Substitutions in a minibinder against an AraC-type arabinose-binding/dimerisation domain

The starting design is an 82-residue helical minibinder that lays its second helix across the target, with additional contacts from its third helix. The target is an AraC-type arabinose-binding/dimerisation domain-containing protein from Betaproteobacteria, possibly a single domain of it. All structures are generated by a model, and all binding effects are predicted from them rather than measured.

Target sequence: MALSHAKSGDLVSINDVADALASNGSATLVRDDHIEIFRLVLNAGATMQEHSAAGAMTVQCLSGEVDFSCHGRTRTLRPGSLIYLNDAAPHALHSKQESILLVTLILHRK

Starting design: MSEAERMIDELEQQVEELAARTDDPRIKRNLKSIGYRLFLLYFMVERKRTKGLPINQEWLERELAEYRSFIEEARRKVEAAQ

A model of the two together, with the target as the first chain:
Amino acid sequence: MALSHAKSGDLVSINDVADALASNGSATLVRDDHIEIFRLVLNAGATMQEHSAAGAMTVQCLSGEVDFSCHGRTRTLRPGSLIYLNDAAPHALHSKQESILLVTLILHRK
Amino acid sequence: MSEAERMIDELEQQVEELAARTDDPRIKRNLKSIGYRLFLLYFMVERKRTKGLPINQEWLERELAEYRSFIEEARRKVEAAQ
């Protein structure tokens, strides 16, 4: 069965680390006109070069350890931590070990 | 690079080409959002390939169809302004 996006009011489980690592765990969990939420699984050593989203976003570490670079600073993102980025802020990351991130994008609908 | 990765790259290129063809900041911003989401999809697919993990084809086809639809909607707006 293909993964489907949560409907309004659905409960989405995000804490099942074993499922995320073993299955098609990177997935879009929510997609609508205003918000998109991804679970993103990264290999150890993975690098995402500098990019920017069109709107505000958050990146929460669910498992692992990621060096997150934005505004000329690099911060280490660990489980229990979240980084907020304002509109269009450029960012890059380097995953120090296999990691699971919850990424929330605010979609621009003006 | 797999076929899936090539398809995502092609969509990213279309997004960049469309964004260059318009001065409308709302259309550019929407295209930038689509591009970033395709960039994330690329990383999802690349990881599965490098780890030898299967890709759910039904999921991938649905994702690509949605992004194509977003791009075509944006294309119509860019072309209508020309």

Each mutant is made from, and compared with, the best design so far, called the reference. Substitutions are always in the binder and carry forward only when a mutant becomes the reference.

Mutant 1 changes phenylalanine 39 to threonine and glutamate 63 to histidine. Phe39 rests on target Met48 and His51, while Glu63 hydrogen-bonds to target His5 and forms a salt bridge with target Arg31. The mutant ranks worse. In a shifted pose, Thr39 still meets both partners, but His63 has no stable contact, so the lost charge pair may be responsible.

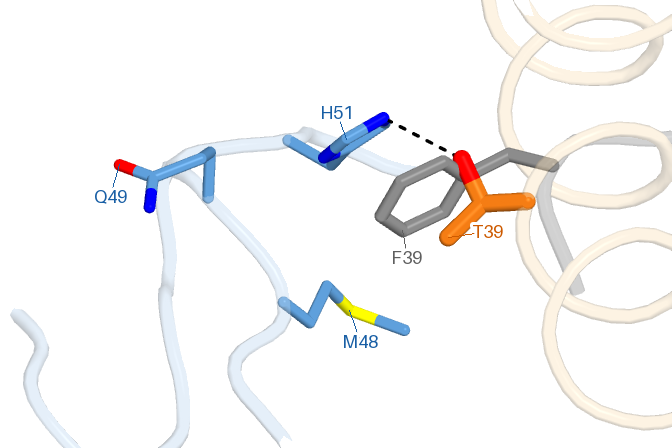
Phenylalanine 39 to threonine, with the old side chain gray, the new one orange, and target Met48, Gln49 and His51 blue. Throughout, dashed lines are the polar contacts of just the one model drawn; a bond that most other predictions lack is treated as absent in the text.

Mutant 2 changes phenylalanine 39 to leucine, at the same patch, and glutamate 58 to glutamine, where Glu58 touches target Ala2. The ranking is essentially unchanged. Leu39 keeps target Met48 and His51, while Gln58 disengages. An aliphatic side chain apparently suffices at position 39.

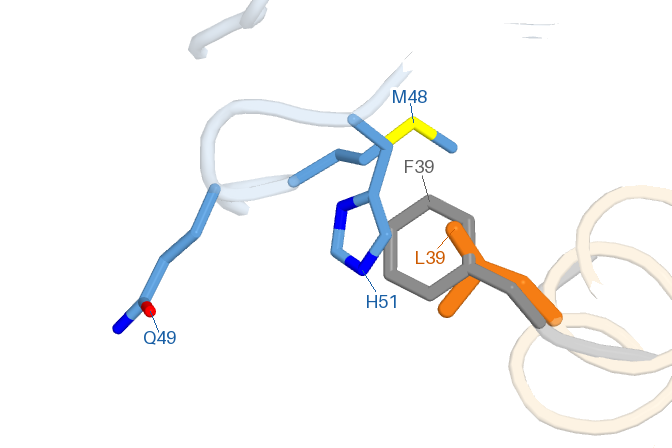
Phenylalanine 39 to leucine, beside target Met48, Gln49 and His51.

Mutant 3 combines methionine 44 to glutamine with lysine 51 to methionine. Met44 lies against target Ser26, Ala27, Phe38 and Leu40; Lys51 touches target Asn43 and pairs with target Glu98. The modelled interaction stays about as strong. Gln44 hydrogen-bonds to target Ser26 and the Val41 backbone, perhaps offsetting lost packing, and Met51 retains Asn43 without the salt bridge.

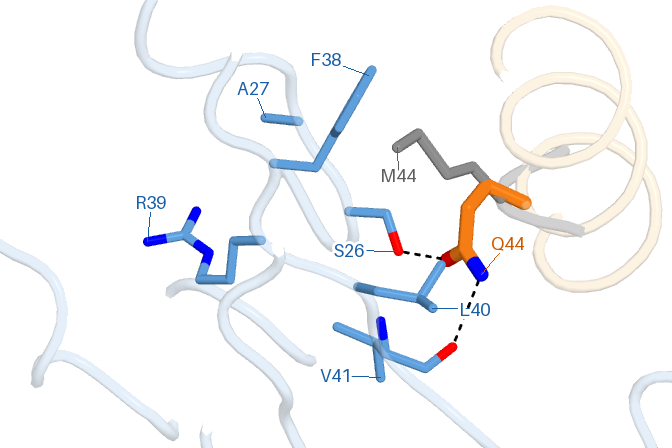
Methionine 44 to glutamine, near target Ser26, Phe38, Leu40 and Val41.

Mutant 4 changes lysine 32 to tyrosine and arginine 47 to lysine. Lys32 contacts target Ser52 and Ala54, and Arg47 engages target Val41, Asn43 and Glu98. It is expected to be a weaker binder. The model cannot place it reliably, so contacts offer no explanation.

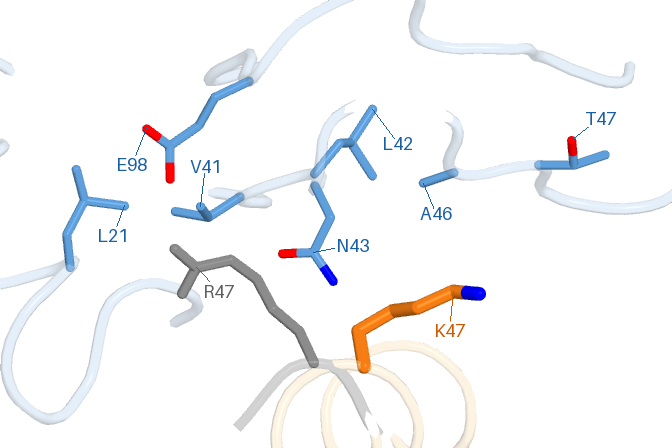
Arginine 47 to lysine, near target Val41, Asn43 and Glu98.

Mutant 5 carries methionine 44 to aspartate and arginine 47 to methionine, replacing residues that meet the target around Phe38 and Asn43, respectively. It ranks level with the reference. Asp44 hydrogen-bonds to target Ser26, and Met47 lies along target Leu42, Asn43 and Ala46. Nonpolar packing at position 47 may compensate for the arginine's salt bridge to target Glu98.

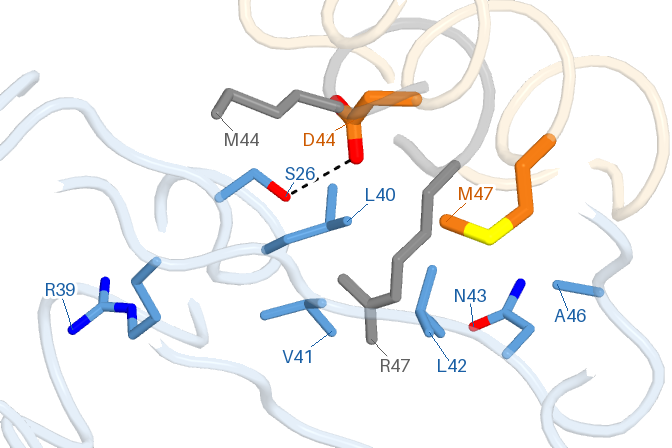
Arginine 47 to methionine and methionine 44 to aspartate, with target Ser26, Leu42, Asn43 and Ala46.

Mutant 6 changes lysine 48 to glutamine and glutamate 63 to tryptophan. Lys48 touches target Asn24, and Glu63 bonds to target His5 and Arg31. The result is inferior by the score. Gln48 only grazes target Gly25. Trp63 settles on target Thr28 and Phe38, while binder Arg37 leaves target Phe38 and Leu105. The ring's packing probably does not repay the lost contacts.

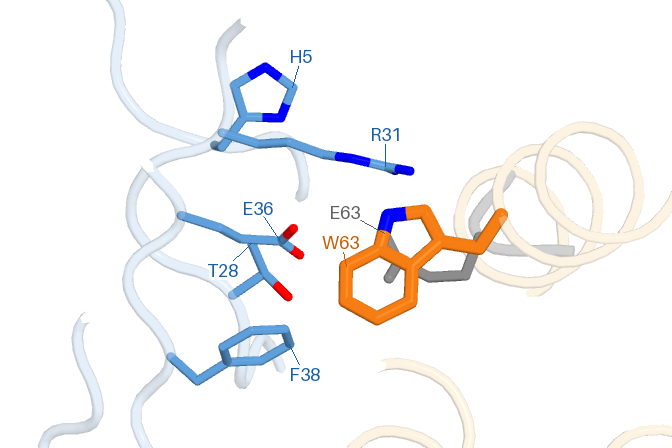
Glutamate 63 to tryptophan, with target His5, Thr28, Arg31 and Phe38.

Mutant 7 pairs leucine 40 to phenylalanine with glutamate 58 to aspartate. The original residues touch target Phe38 and Ala2, respectively. This design ranks lower. Binder Phe40 meets target Leu40 and Met48 instead, neighbouring binder residues lose packing, and Asp58 has no lasting partner. Since mutant 2 tolerates losing the position 58 contact, the bulkier ring is the likelier cause.

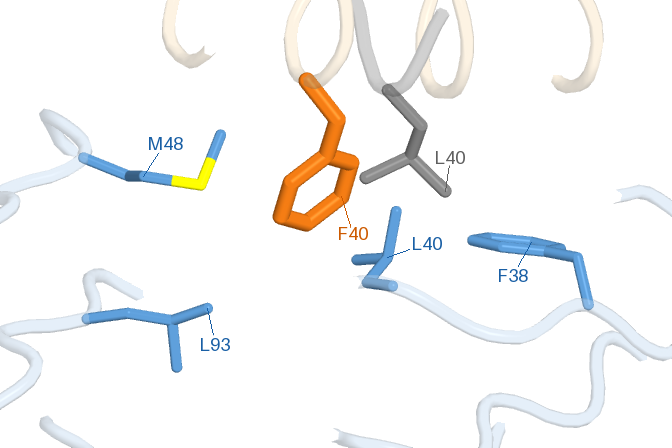
Leucine 40 to phenylalanine, among target Phe38, Leu40, Met48 and Leu93.

Mutant 8 changes tyrosine 36 to serine and arginine 37 to glutamate. Tyr36 nests among target His51, Ser52, Ala53, Met57, His91 and Leu105, hydrogen-bonding to His91. Arg37 pairs with target Glu36 and touches target Phe38 and Leu105. The modelled interaction gets much weaker, and no dependable pose emerges. Emptying the tyrosine's pocket and placing a negative charge near target Glu36 could both contribute.

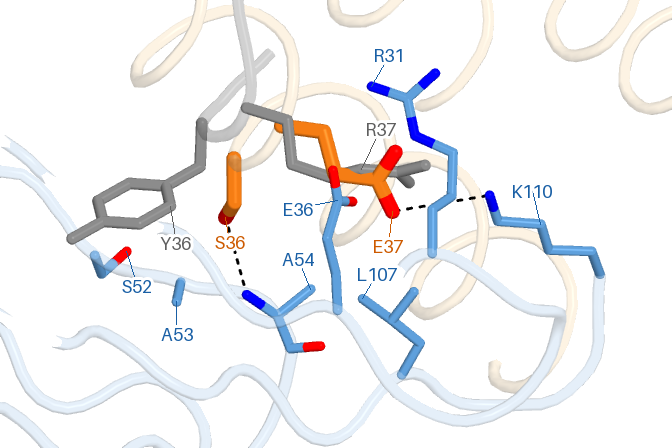
Arginine 37 to glutamate and tyrosine 36 to serine, with target Arg31, Glu36, Ser52 and Ala53.

Mutant 9 combines phenylalanine 43 to leucine with tyrosine 67 to leucine. Phe43 covers target Thr47 and Met48, while Tyr67 leans on and hydrogen-bonds to target Arg31. It ranks far worse. Its placement is uncertain, and the loss of either aromatic ring could be responsible.

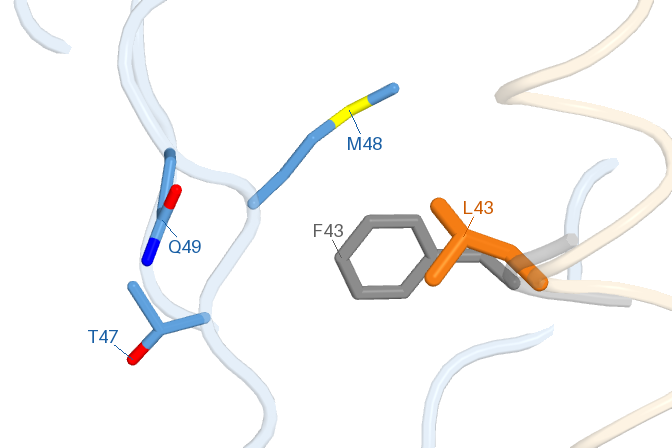
Phenylalanine 43 to leucine, beside target Thr47, Met48 and Gln49.

Mutant 10 changes phenylalanine 43 to asparagine and glutamate 63 to lysine, at the contacts with target Thr47 and Met48 and with target His5 and Arg31. Weaker binding is predicted, with no trustworthy pose. Plausibly, asparagine suits the methionine surface poorly, or lysine repels target Arg31.

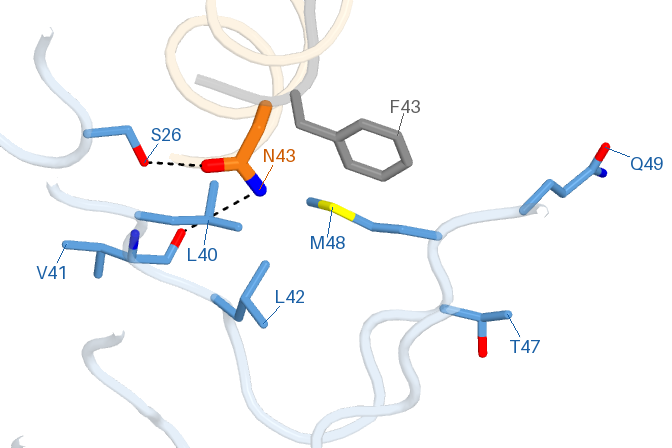
Phenylalanine 43 to asparagine, near target Leu40, Leu42, Thr47 and Met48.

Mutant 11 carries phenylalanine 39 to isoleucine and tryptophan 59 to glutamate. Phe39 sits on target Met48 and His51, whereas Trp59 merely brushes target Ala2 and Leu3. The mutant is comparable by the score. Although the binder shifts, Ile39 keeps both partners, again suggesting that aliphatic packing is enough. Glu59 only skims target Met1.

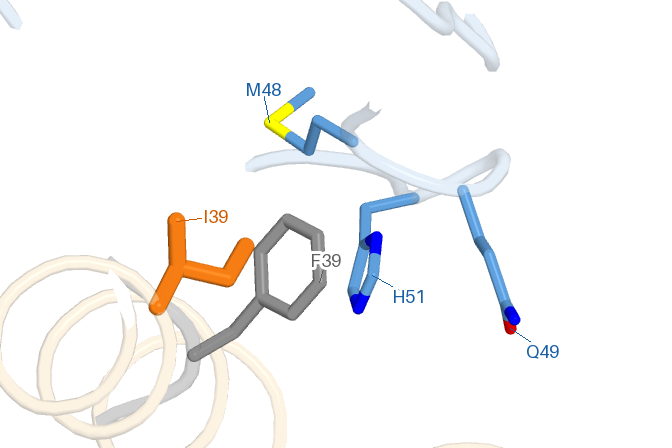
Phenylalanine 39 to isoleucine, beside target Met48, Gln49 and His51.

Mutant 12 changes arginine 29 to phenylalanine and arginine 47 to phenylalanine. Arg29 touches target Ala54 and hydrogen-bonds to target His108; Arg47 engages target Val41, Asn43 and Glu98. It ranks better and becomes the reference. Phe29 lies against target Ala54, Gly55, Leu107, His108 and Arg109, and Phe47 against target Asn43, Gly45 and Ala46. The pose shifts, bringing binder Asn30 and Ser33 into hydrogen bonds with target Arg31 and separating binder Arg37 from that like charge. Flat rings probably suit these glycine- and alanine-lined surfaces, though neither substitution is tested alone.

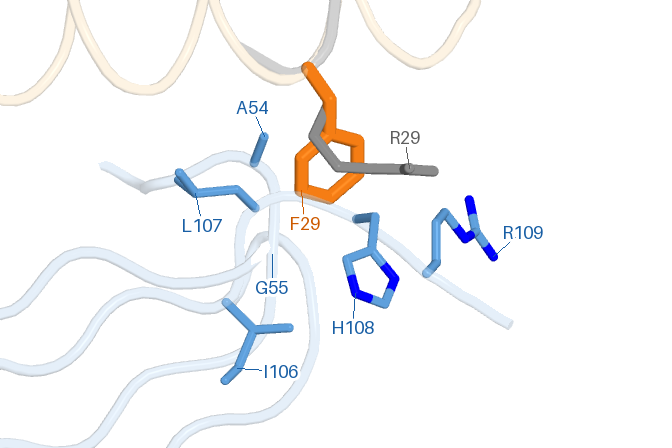
Arginine 29 to phenylalanine, with the old binder overlaid on the new pose, near target Ala54, Gly55, Leu107 and His108.

Mutant 13 adds methionine 44 to histidine and glutamate 66 to leucine. In the new reference, Met44 touches target Leu40, and Glu66 hydrogen-bonds to target His5 and Thr28. The modelled interaction gets weaker. His44 meets target Ser26, Leu66 meets target Arg31, and the binder moves, losing the hydrogen bonds from its Asn30 and Ser33. Leucine cannot replace the glutamate's polar bonds, which may help hold the pose.

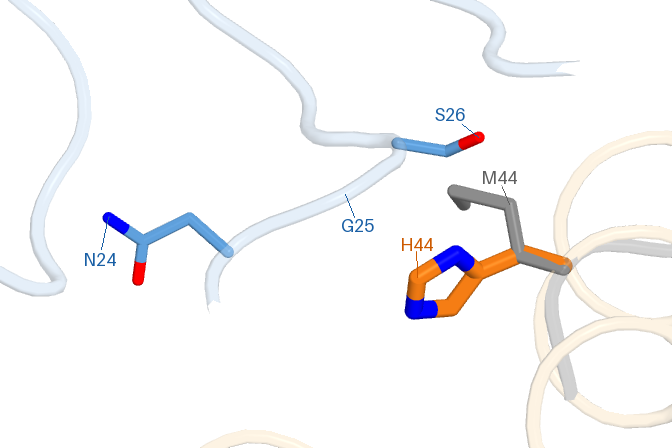
Methionine 44 to histidine, with the old binder overlaid on the new pose, near target Asn24, Gly25 and Ser26.

Mutant 14 changes phenylalanine 29 to arginine and methionine 44 to glutamine. Phe29 occupies the patch around target Ala54 and Leu107, and Met44 touches target Leu40. It ranks far lower. Arg29 makes only glancing contacts, Gln44 bonds to the target Ser26 backbone, and binder Arg37 moves back near target Arg31. Glutamine 44 is tolerated in mutant 3, albeit in another pose, so the missing ring is the likelier cause.

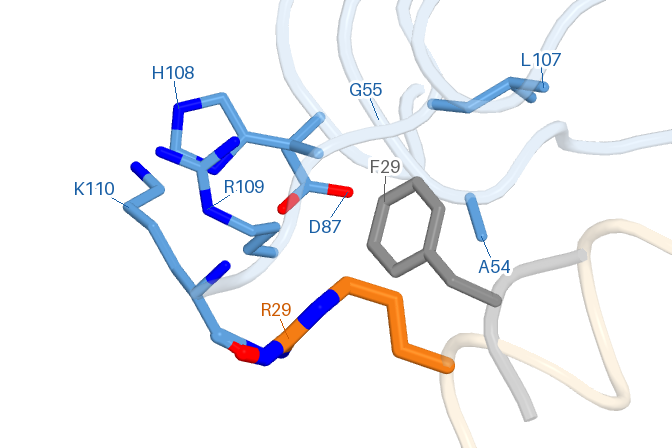
Phenylalanine 29 to arginine, with target Ala54, Asp87, Leu107, His108 and Lys110.

Mutant 15 combines aspartate 23 to serine with serine 33 to asparagine. Asp23 lies in a loop without persistent target contact, and Ser33 hydrogen-bonds to target Arg31 and Glu36. The mutant is expected to be a stronger binder and becomes the reference. Ser23 also lacks a stable partner, while Asn33 rests on target Ala54 and hydrogen-bonds to its backbone. Binder Phe39 and Phe43 gain target Gln49 and Leu42, respectively. The longer amide side chain plausibly helps, but an indirect effect of Ser23 cannot be excluded.

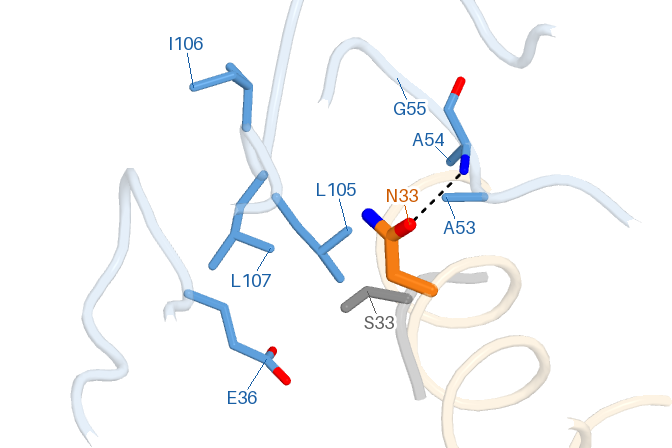
Serine 33 to asparagine, near target Glu36, Ala53, Ala54 and Leu107.

Mutant 16 changes asparagine 33 to aspartate and phenylalanine 39 to tyrosine. Asn33 bonds to the target Ala54 backbone, and Phe39 covers target Met48, Gln49 and His51. By the score it is greatly inferior. The pose shifts, and Asp33 scarcely reaches Ala54, although Tyr39 gains a bond to the Gln49 backbone. Aspartate lacks the amide's hydrogen-bond donor, which may explain the drop, but the tyrosine could contribute too.

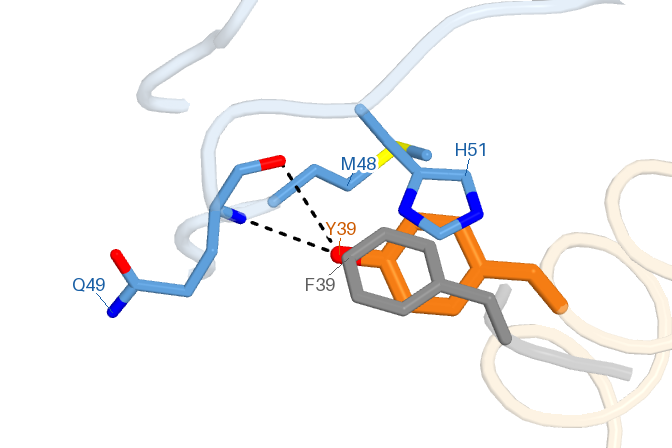
Phenylalanine 39 to tyrosine, beside target Met48, Gln49 and His51.

Mutant 17 carries methionine 7 to arginine and phenylalanine 43 to histidine. Met7 has no consistent target partner, whereas Phe43 now contacts target Leu42, Ala46, Thr47 and Met48. Predicted binding is much weaker. Arg7 stays off the interface, His43 keeps only Met48, and the displaced binder loses its Asn33 bond to target Ala54. The smaller, more polar ring probably suits this largely nonpolar patch poorly, though Arg7 might also disturb the binder's fold.

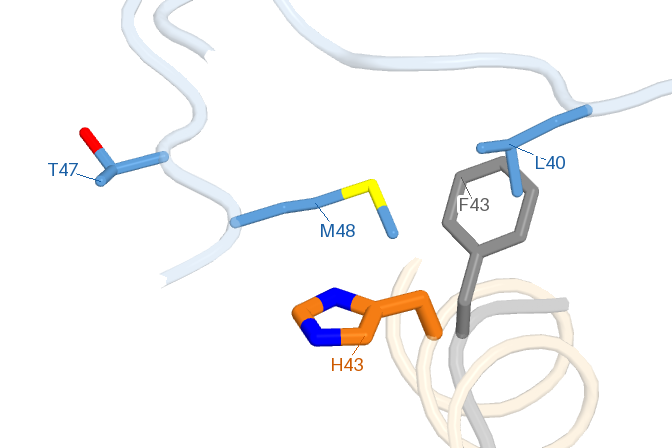
Phenylalanine 43 to histidine, with the old binder overlaid on the new pose, near target Leu40, Thr47 and Met48.

Mutant 18 changes tyrosine 36 to isoleucine and phenylalanine 39 to tyrosine. Tyr36 fills the pocket at target His91, and Phe39 lies on target Met48, Gln49 and His51. The design ranks far worse and cannot be positioned with confidence. Isoleucine lacks the reach and hydroxyl of Tyr36, a likely cost, although Tyr39 is also shared with mutant 16.

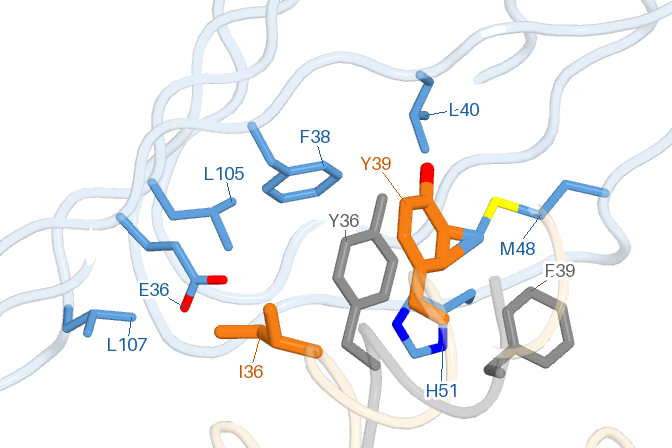
Tyrosine 36 to isoleucine and phenylalanine 39 to tyrosine, with target Phe38, Met48, His51 and Leu105.

The best design overall is mutant 15, which ranks far better than the start and has a confidently predicted interface. It carries aspartate 23 to serine, arginine 29 to phenylalanine, serine 33 to asparagine and arginine 47 to phenylalanine.

Final design: MSEAERMIDELEQQVEELAARTSDPRIKFNLKNIGYRLFLLYFMVEFKRTKGLPINQEWLERELAEYRSFIEEARRKVEAAQ

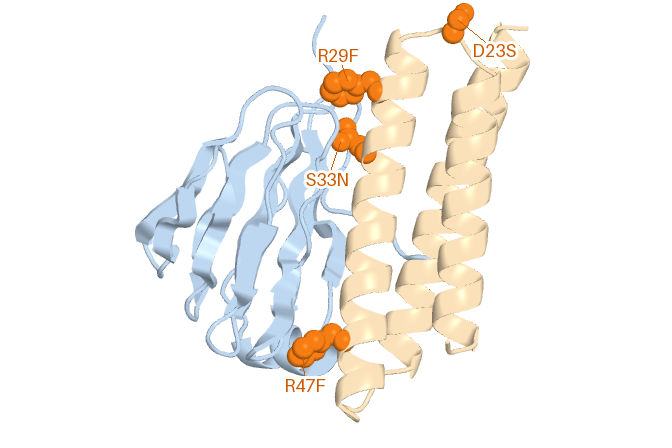
The final complex, with the target pale blue, the binder pale orange and side chains that differ from the start as orange spheres.

The predictions favor a binder whose second helix presents a row of aromatic side chains, although paired substitutions make each assignment an inference. Centrally, Tyr36 fills the pocket at target Met57, His91 and Leu105, and Phe43 covers target Leu42 and Met48. At the ends, Phe29 and Phe47 together are preferred to arginines against the target surfaces at Gly55 and Gly45. Position 39 accepts phenylalanine, leucine or isoleucine in the starting design, and position 40 appears to prefer leucine to phenylalanine. Position 44 tolerates glutamine or aspartate in the starting design, but the best design keeps methionine.

The favored polar contacts join binder Asn33 to the target Ala54 backbone, binder Arg37 to target Glu36 and Thr28, and binder Glu63, Glu66 and Glu73 to the target surface formed by His5, Ser26, Thr28 and Arg31. The predictions disfavor designs that replace Tyr36, Phe43 or Glu63, restore Arg29, reverse the charge at position 37, or carry aspartate at 33, tyrosine at 39 or leucine at 66.